Biochemist: An arginine on a target helix meets several nanobody side chains at once in the starting model. The target is a bacterial transglutaminase-like domain-containing protein, possibly just one domain of it.

Target: MENELKQTFYCDHGHPDIQAVARSLKAGETDPVAIAKLTFYYVRERFPFGFDLYQRKASETLKQGYGVCWNKSLLLVALLRCNQIPAQFGSIPVRRSFVKPAIGAWYWLANNPFYHCLVHAYLNHRWTIMDVTLDKRTYEAFFLPWGVEWGIDWNGVDDVHLYTESVVGPSVTHPDIDAAINKKMGNTELPKCLAAIGNSYMNRQMWKRAEASATAYAQR

Starting nanobody: EVQLVESGGGLVQAGGSLRLFCAASGFTDEVYITAWLRQAPGKRREWVADIFVVPPGKYADSVKDRFTISRDNAKNTVSLQMNSLKPEDTAIYFCARARLYYGFDYYLSDDLFDYWGQGTQVTVSS

This is the structural model for those sequences.
Amino acid sequence: MENELKQTFYCDHGHPDIQAVARSLKAGETDPVAIAKLTFYYVRERFPFGFDLYQRKASETLKQGYGVCWNKSLLLVALLRCNQIPAQFGSIPVRRSFVKPAIGAWYWLANNPFYHCLVHAYLNHRWTIMDVTLDKRTYEAFFLPWGVEWGIDWNGVDDVHLYTESVVGPSVTHPDIDAAINKKMGNTELPKCLAAIGNSYMNRQMWKRAEASATAYAQR
Amino acid sequence: EVQLVESGGGLVQAGGSLRLFCAASGFTDEVYITAWLRQAPGKRREWVADIFVVPPGKYADSVKDRFTISRDNAKNTVSLQMNSLKPEDTAIYFCARARLYYGFDYYLSDDLFDYWGQGTQVTVSS
């Protein structure tokens, strides 16, 4: 388990801010399942879904305050490892239509299959799959209209991943996190400058819609 | 037993600054998000900013780049630095804490917050 607990360049769980957050999420708790459950909900809900670059350290995503599957999965790995819970960065191949609710017609620019990122955590003597990608607000605004149940409450035992008919192969783990991120898990990406501009525009539109949904709820 | 107490409110001219403080006592864990909400006369209470244990905080669009939330863990206080104040910022400002144990009902509504302070008045004159 040493490899699944170590710091890497991108999984920089030695960073003071990562350490401070991990310490607070543990808060005297001794049950790894309880720690992992709180950490899962923290990453899922405190970091709204938002487009960002692949090559980000966990500490940079923490500072940014949002991310997509690769950003949020890496942050979860870093926080779990900091609290001595072995964790691996993983991916699962999905049909590119999986991203259509988030990016609309632009989904045809995504590679097919698209490599969706998630986490494998060692809990209860097994590797449990955890997917922290979609906060509830983003799910309800963009994915719930499909009629597909997402964001099931995690019971601390079973795998938690997005249910979708778009999955086309098994989940795999990446022992070399930094190499996986540098290769973007095999996904294609626009040049950095164009990606940054596109990400900013899409995030602004997406967050406006999610905010409107939350405001309507608060008005009740 | 547990308590949130706001301070630092007052009257200020447009363009001016104020710093609000929220002192927390009686809390025994660090899993709470501490937030500032505000209620203008005749309006619903709205979320302004929140923070966990480290910066950055999160901000409503109406206050982004003007307000800064920060936390002093040694003093167990959260502060809201409010710069470039506008008459629209006139409101009662509340400190509140929300638990994030289980998240499928996550909305920043009043019923999410378990603990509330009494509020402090901020008035921005033209």

How do the two meet?

Structural biologist: Every structure and binding outcome here is computed, not measured. Numbering runs sequentially along each chain, without an antibody scheme. That arginine is target R46. Binder D50 forms a salt bridge with it, while I33 and K58 lie against it. Binder F52 rests on target S24, L25 and Y42, binder Y102 meets target K37 and Y41, and binder D105 pairs with target K136.

Biochemist: What does Y107→E do in the nanobody's CDR3?

Structural biologist: Predicted binding is much weaker. The tyrosine only grazes target R137, yet with glutamate the nanobody cannot be placed reliably. That faint contact doesn't explain so large a loss.

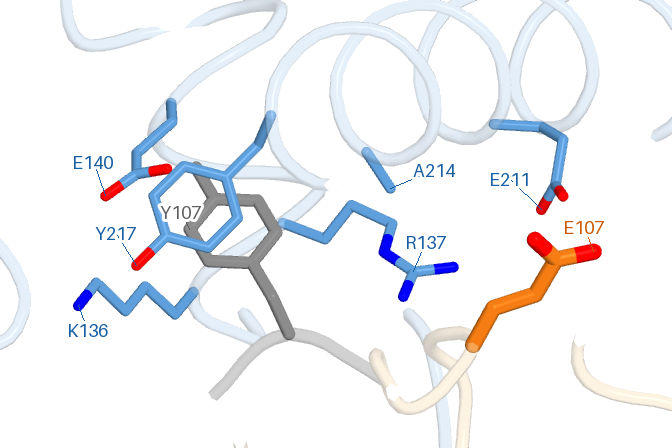
Y107→E overlaid on the earlier pose near target K136, R137 and E211, with the old side chain gray, the new one orange and target residues blue. Dashes in these pictures mark polar contacts in a single prediction; the description keeps to bonds found in a majority of the models.

Biochemist: And F52→K + F104→N, in CDR2 and CDR3?

Structural biologist: The calculation strongly disfavors this candidate and finds no convincing arrangement. Binder F104 has no consistent partner, whereas F52 covers target S24, L25 and Y42. A charged lysine may suit that largely nonpolar patch poorly, though the edits aren't separated.

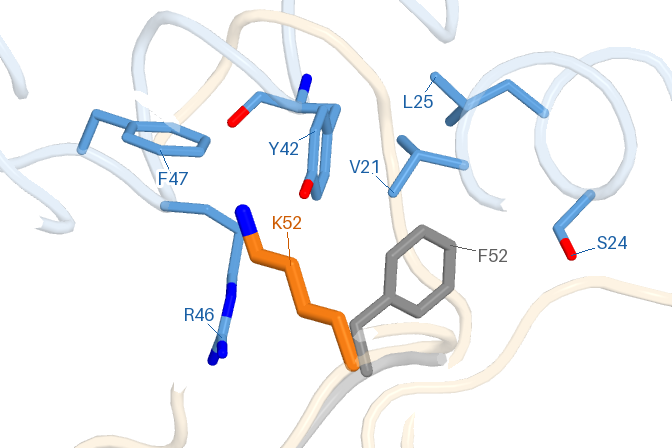
F52→K overlaid on the earlier pose, with target S24, L25, Y42 and R46.

Biochemist: What about Y102→F + D111→S, both in CDR3?

Structural biologist: Predicted binding is about the same, so the starting design stays. The pose differs, however. Binder residue 102, now without its hydroxyl, leaves target K37 and Y41 for K136, Y139 and I152, and its backbone hydrogen-bonds to target D153. Binder S111 bonds to the backbone of target Y217, whereas D111 has no regular contact.

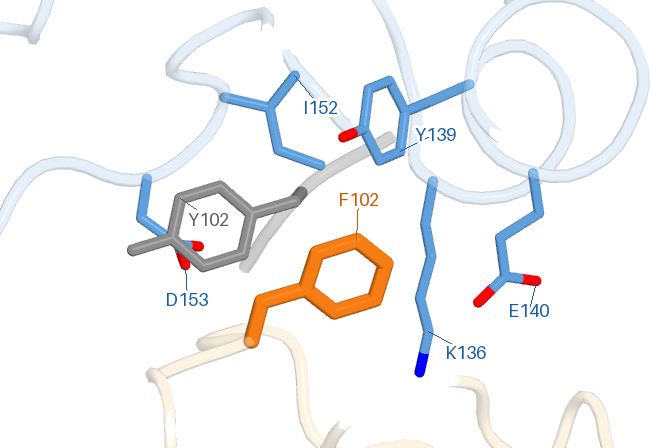
Y102→F near target K136, Y139, I152 and D153, with the old binder overlaid on the new pose.

Biochemist: How does Y101→N fare in the same loop?

Structural biologist: It is expected to enhance affinity, and this becomes the best design so far. Both the large ring and the small amide merely brush target L38, and binder E30 loses its contact with target S24. The contacts leave the gain unexplained.

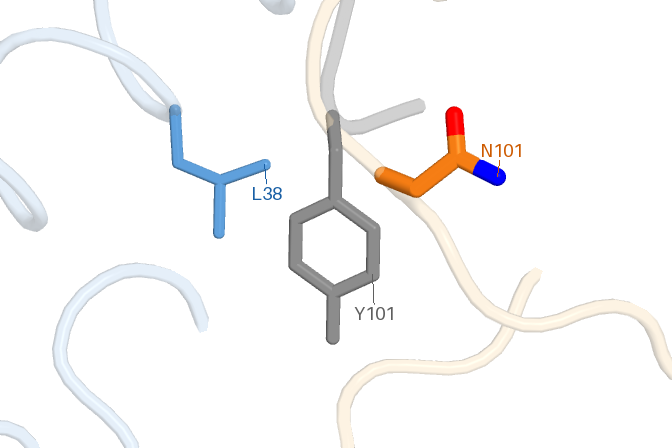
Y101→N beside target L38.

Biochemist: With N101 carried forward, what comes of the neighboring Y102→L + G103→F?

Structural biologist: The pair is predicted to be tolerated, without a gain, and isn't kept. In the best design so far, Y102 lies against target A34, K37 and L38 and hydrogen-bonds to the A34 backbone. Leucine holds none of these contacts. Binder residue 103 trades a glancing contact with target Y41 for one with R46.

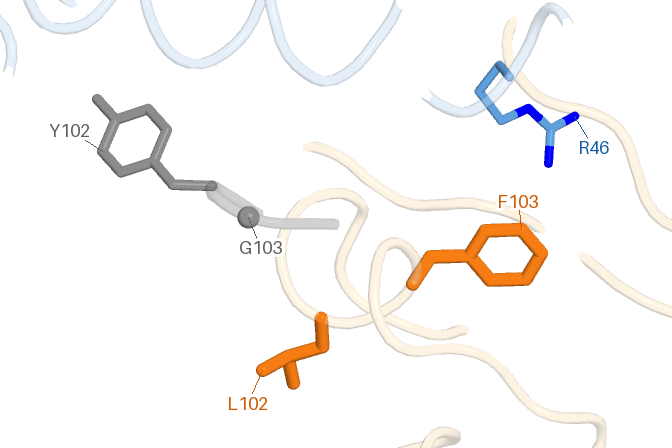
Y102→L + G103→F with target R46, the old binder overlaid on the new pose.

Biochemist: And Y102→D alone?

Structural biologist: Expected affinity is essentially unchanged, so tyrosine stays. Aspartate gives up the ring's contacts but forms a salt bridge with target K37 and meets Y41, while binder V31 settles against target L38. These gains may offset the losses.

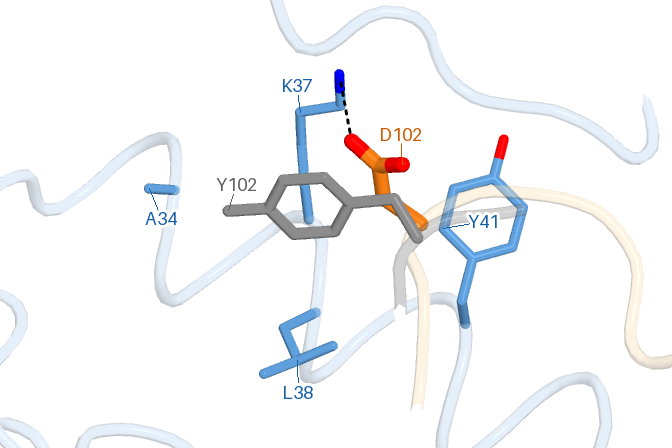
Y102→D among target A34, K37, L38 and Y41.

Biochemist: What happens with I33→R in CDR1?

Structural biologist: It is predicted to be severely damaging. Isoleucine lies against target R46, and the arginine candidate has no dependable pose. Repulsion between two bulky, positive side chains is a plausible cause.

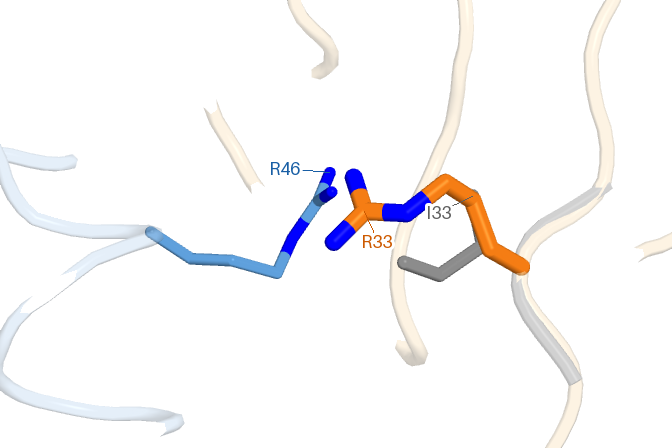
I33→R overlaid on the earlier pose beside target R46.

Biochemist: And V31→D, also in CDR1?

Structural biologist: This edit is expected to reduce affinity sharply. Valine lightly touches target S24, A27 and L38, and with aspartate the placement becomes uncertain. In this setting, a carboxylate may lose water without finding a compensating partner.

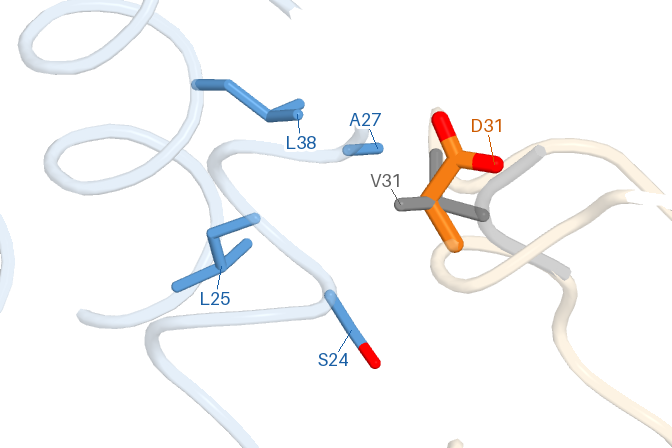
V31→D overlaid on the earlier pose near target S24, A27 and L38.

Biochemist: Back in CDR3, what does Y102→N give?

Structural biologist: The calculation is indifferent, and the edit isn't retained. Asparagine rests on target Y41 instead of A34, K37 and L38, and binder E30 regains target S24. Position 102 appears to accept quite different chemistries.

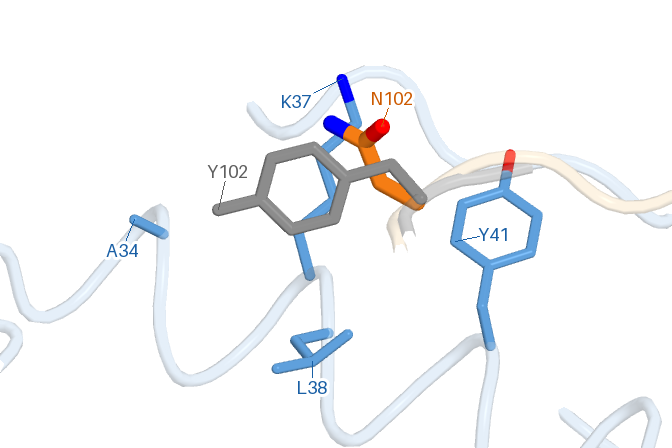
Y102→N with target A34, K37, L38 and Y41.

Biochemist: What about F52→H + G103→Y + D105→E, spanning CDR2 and CDR3?

Structural biologist: Predicted binding is stronger, and all three enter the best design so far. Where phenylalanine covers target S24, L25 and Y42, histidine sits against V21 and Y42 and hydrogen-bonds to S24 and Y42. A ring with polar nitrogens plausibly suits those hydroxyl-bearing neighbors.

Binder residue 103 still only skims target Y41, E105 loses the aspartate's salt bridge to target K136, and framework D61 gains contact with target E211. No single edit can take the credit.

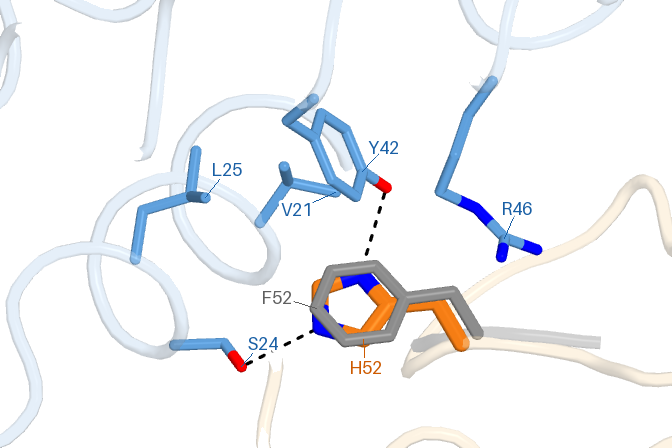
F52→H among target V21, S24, L25 and Y42.

Biochemist: From there, how does Y107→W do in CDR3?

Structural biologist: It is predicted to be neutral and isn't adopted. The tyrosine's faint contact with target R137 disappears, and tryptophan finds no lasting partner. Given the glutamate result, an aromatic residue here might support the loop itself.

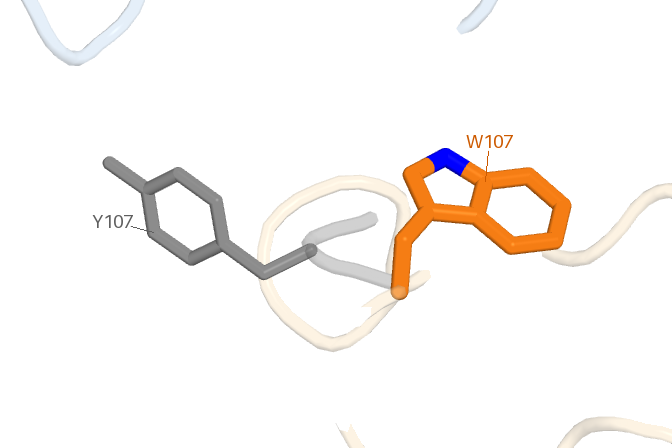
Y107→W, with the old binder overlaid on the new pose.

Biochemist: And H52→F + K58→R + Y107→R, across CDR2 and CDR3?

Structural biologist: That combination is heavily disfavored by the calculation. Phenylalanine returns to target S24, L25 and Y42 without histidine's hydrogen bonds. Binder R58 touches target R46 as lysine does, but brings its positive charge close. Binder R107 loses the light touch on target R137.

Elsewhere, binder E30, V31 and L100 lose contacts with target S24, A27 and Y42, respectively. Lost bonds and repulsion could both contribute, but the blame can't be divided.

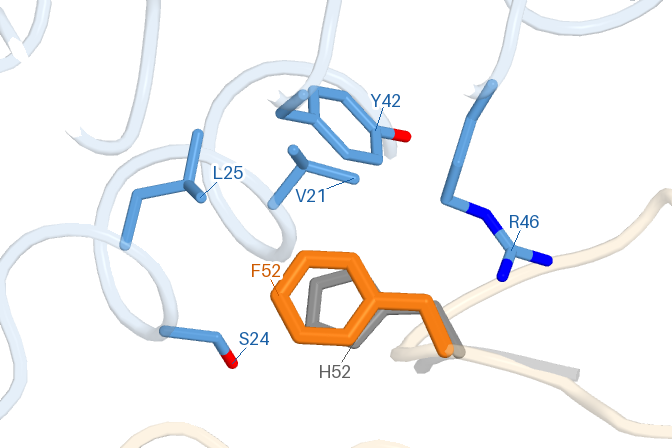
H52→F among target V21, S24, L25 and Y42.

Biochemist: What follows from I51→V + L100→S + F104→I, in those same loops?

Structural biologist: Predicted binding is weaker, so the edits are dropped. Binder residue 51 hardly reaches target R46 either way. Binder L100 nestles against target L25, L38 and Y42, and F104 against target Y41, but neither replacement holds a contact. Hydrogen bonds from binder E30 to target S24 and from binder H52 to target Y42 also vanish. Reduced nonpolar coverage is a likely contributor.

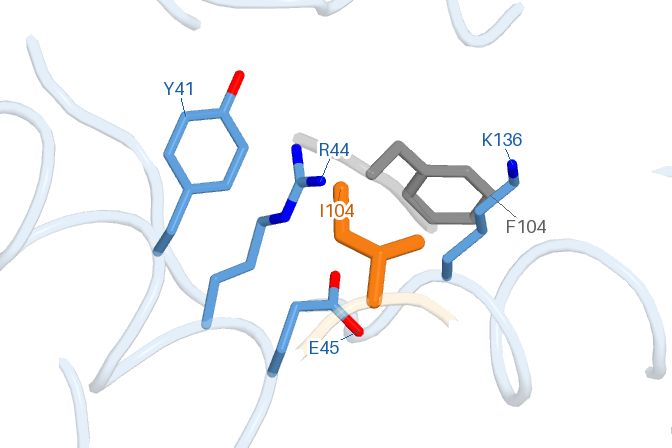
F104→I near target Y41, R44 and E45, with the old binder overlaid on the new pose.

Biochemist: And V31→D + L100→P, in CDR1 and CDR3?

Structural biologist: The pair is predicted to be advantageous and is kept. Binder residue 31 moves from target A27 to S24, making a backbone hydrogen bond there as binder E30 loses its own. Proline gives up target Y42 but, unlike serine, keeps L25 and L38 covered. Binder E105 also gains contact with target E45.

V31→D alone is strongly disfavored in the earlier design, so its effect seems to depend on context. Proline may shape CDR3 to accommodate it, or the three edits adopted in between may matter.

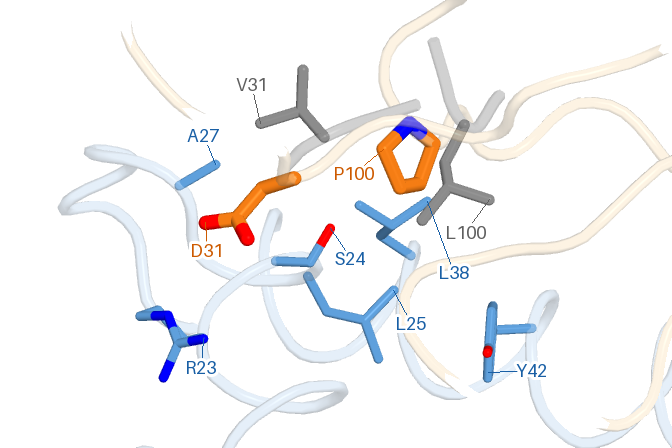
V31→D + L100→P with target S24, L25, A27 and L38.

Biochemist: Which design is best overall?

Structural biologist: The one carrying V31→D + F52→H + L100→P + Y101→N + G103→Y + D105→E. Its predicted binding is far stronger than the starting design's, and its interface is modelled with confidence.

Final nanobody: EVQLVESGGGLVQAGGSLRLFCAASGFTDEDYITAWLRQAPGKRREWVADIHVVPPGKYADSVKDRFTISRDNAKNTVSLQMNSLKPEDTAIYFCARARPNYYFEYYLSDDLFDYWGQGTQVTVSS

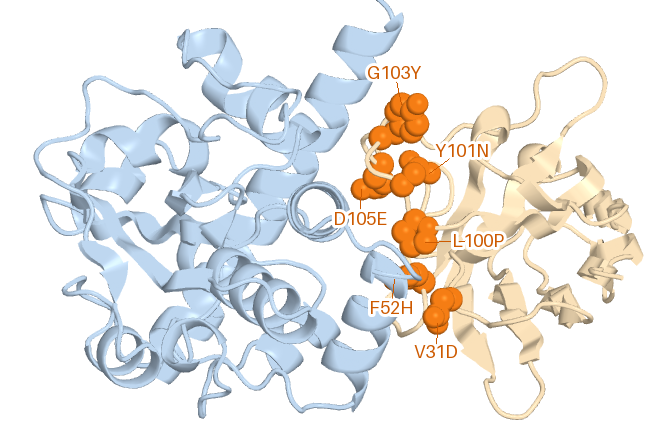
The whole final complex, with the target pale blue, the binder pale orange and side chains that differ from the start as orange spheres.

Biochemist: So what does this target want from a binder?

Structural biologist: The predictions favor nonpolar cover over its helices, with well-placed polar partners. In CDR2, that means a hydrogen-bonding ring at 52 for target S24 and Y42, and an acid at 50 for target R46. Compact nonpolar residues at binder 53, 54 and 56 cover target A20, V21, L62 and K63, although these positions and 50 are never varied.

In CDR3, the favored designs have a nonpolar residue at 100 against target L25 and L38, asparagine at 101 and an aromatic at 107, while 102 is permissive. Binder Y106 and D61 extend the final interface to target K136 and R137.

The calculation disfavors arginine at binder 33, beside target R46, and glutamate at binder 107. It also disfavors the combinations containing lysine at 52, arginine at 58 or serine at 100. Aspartate at binder 31 is favored only alongside the other final edits.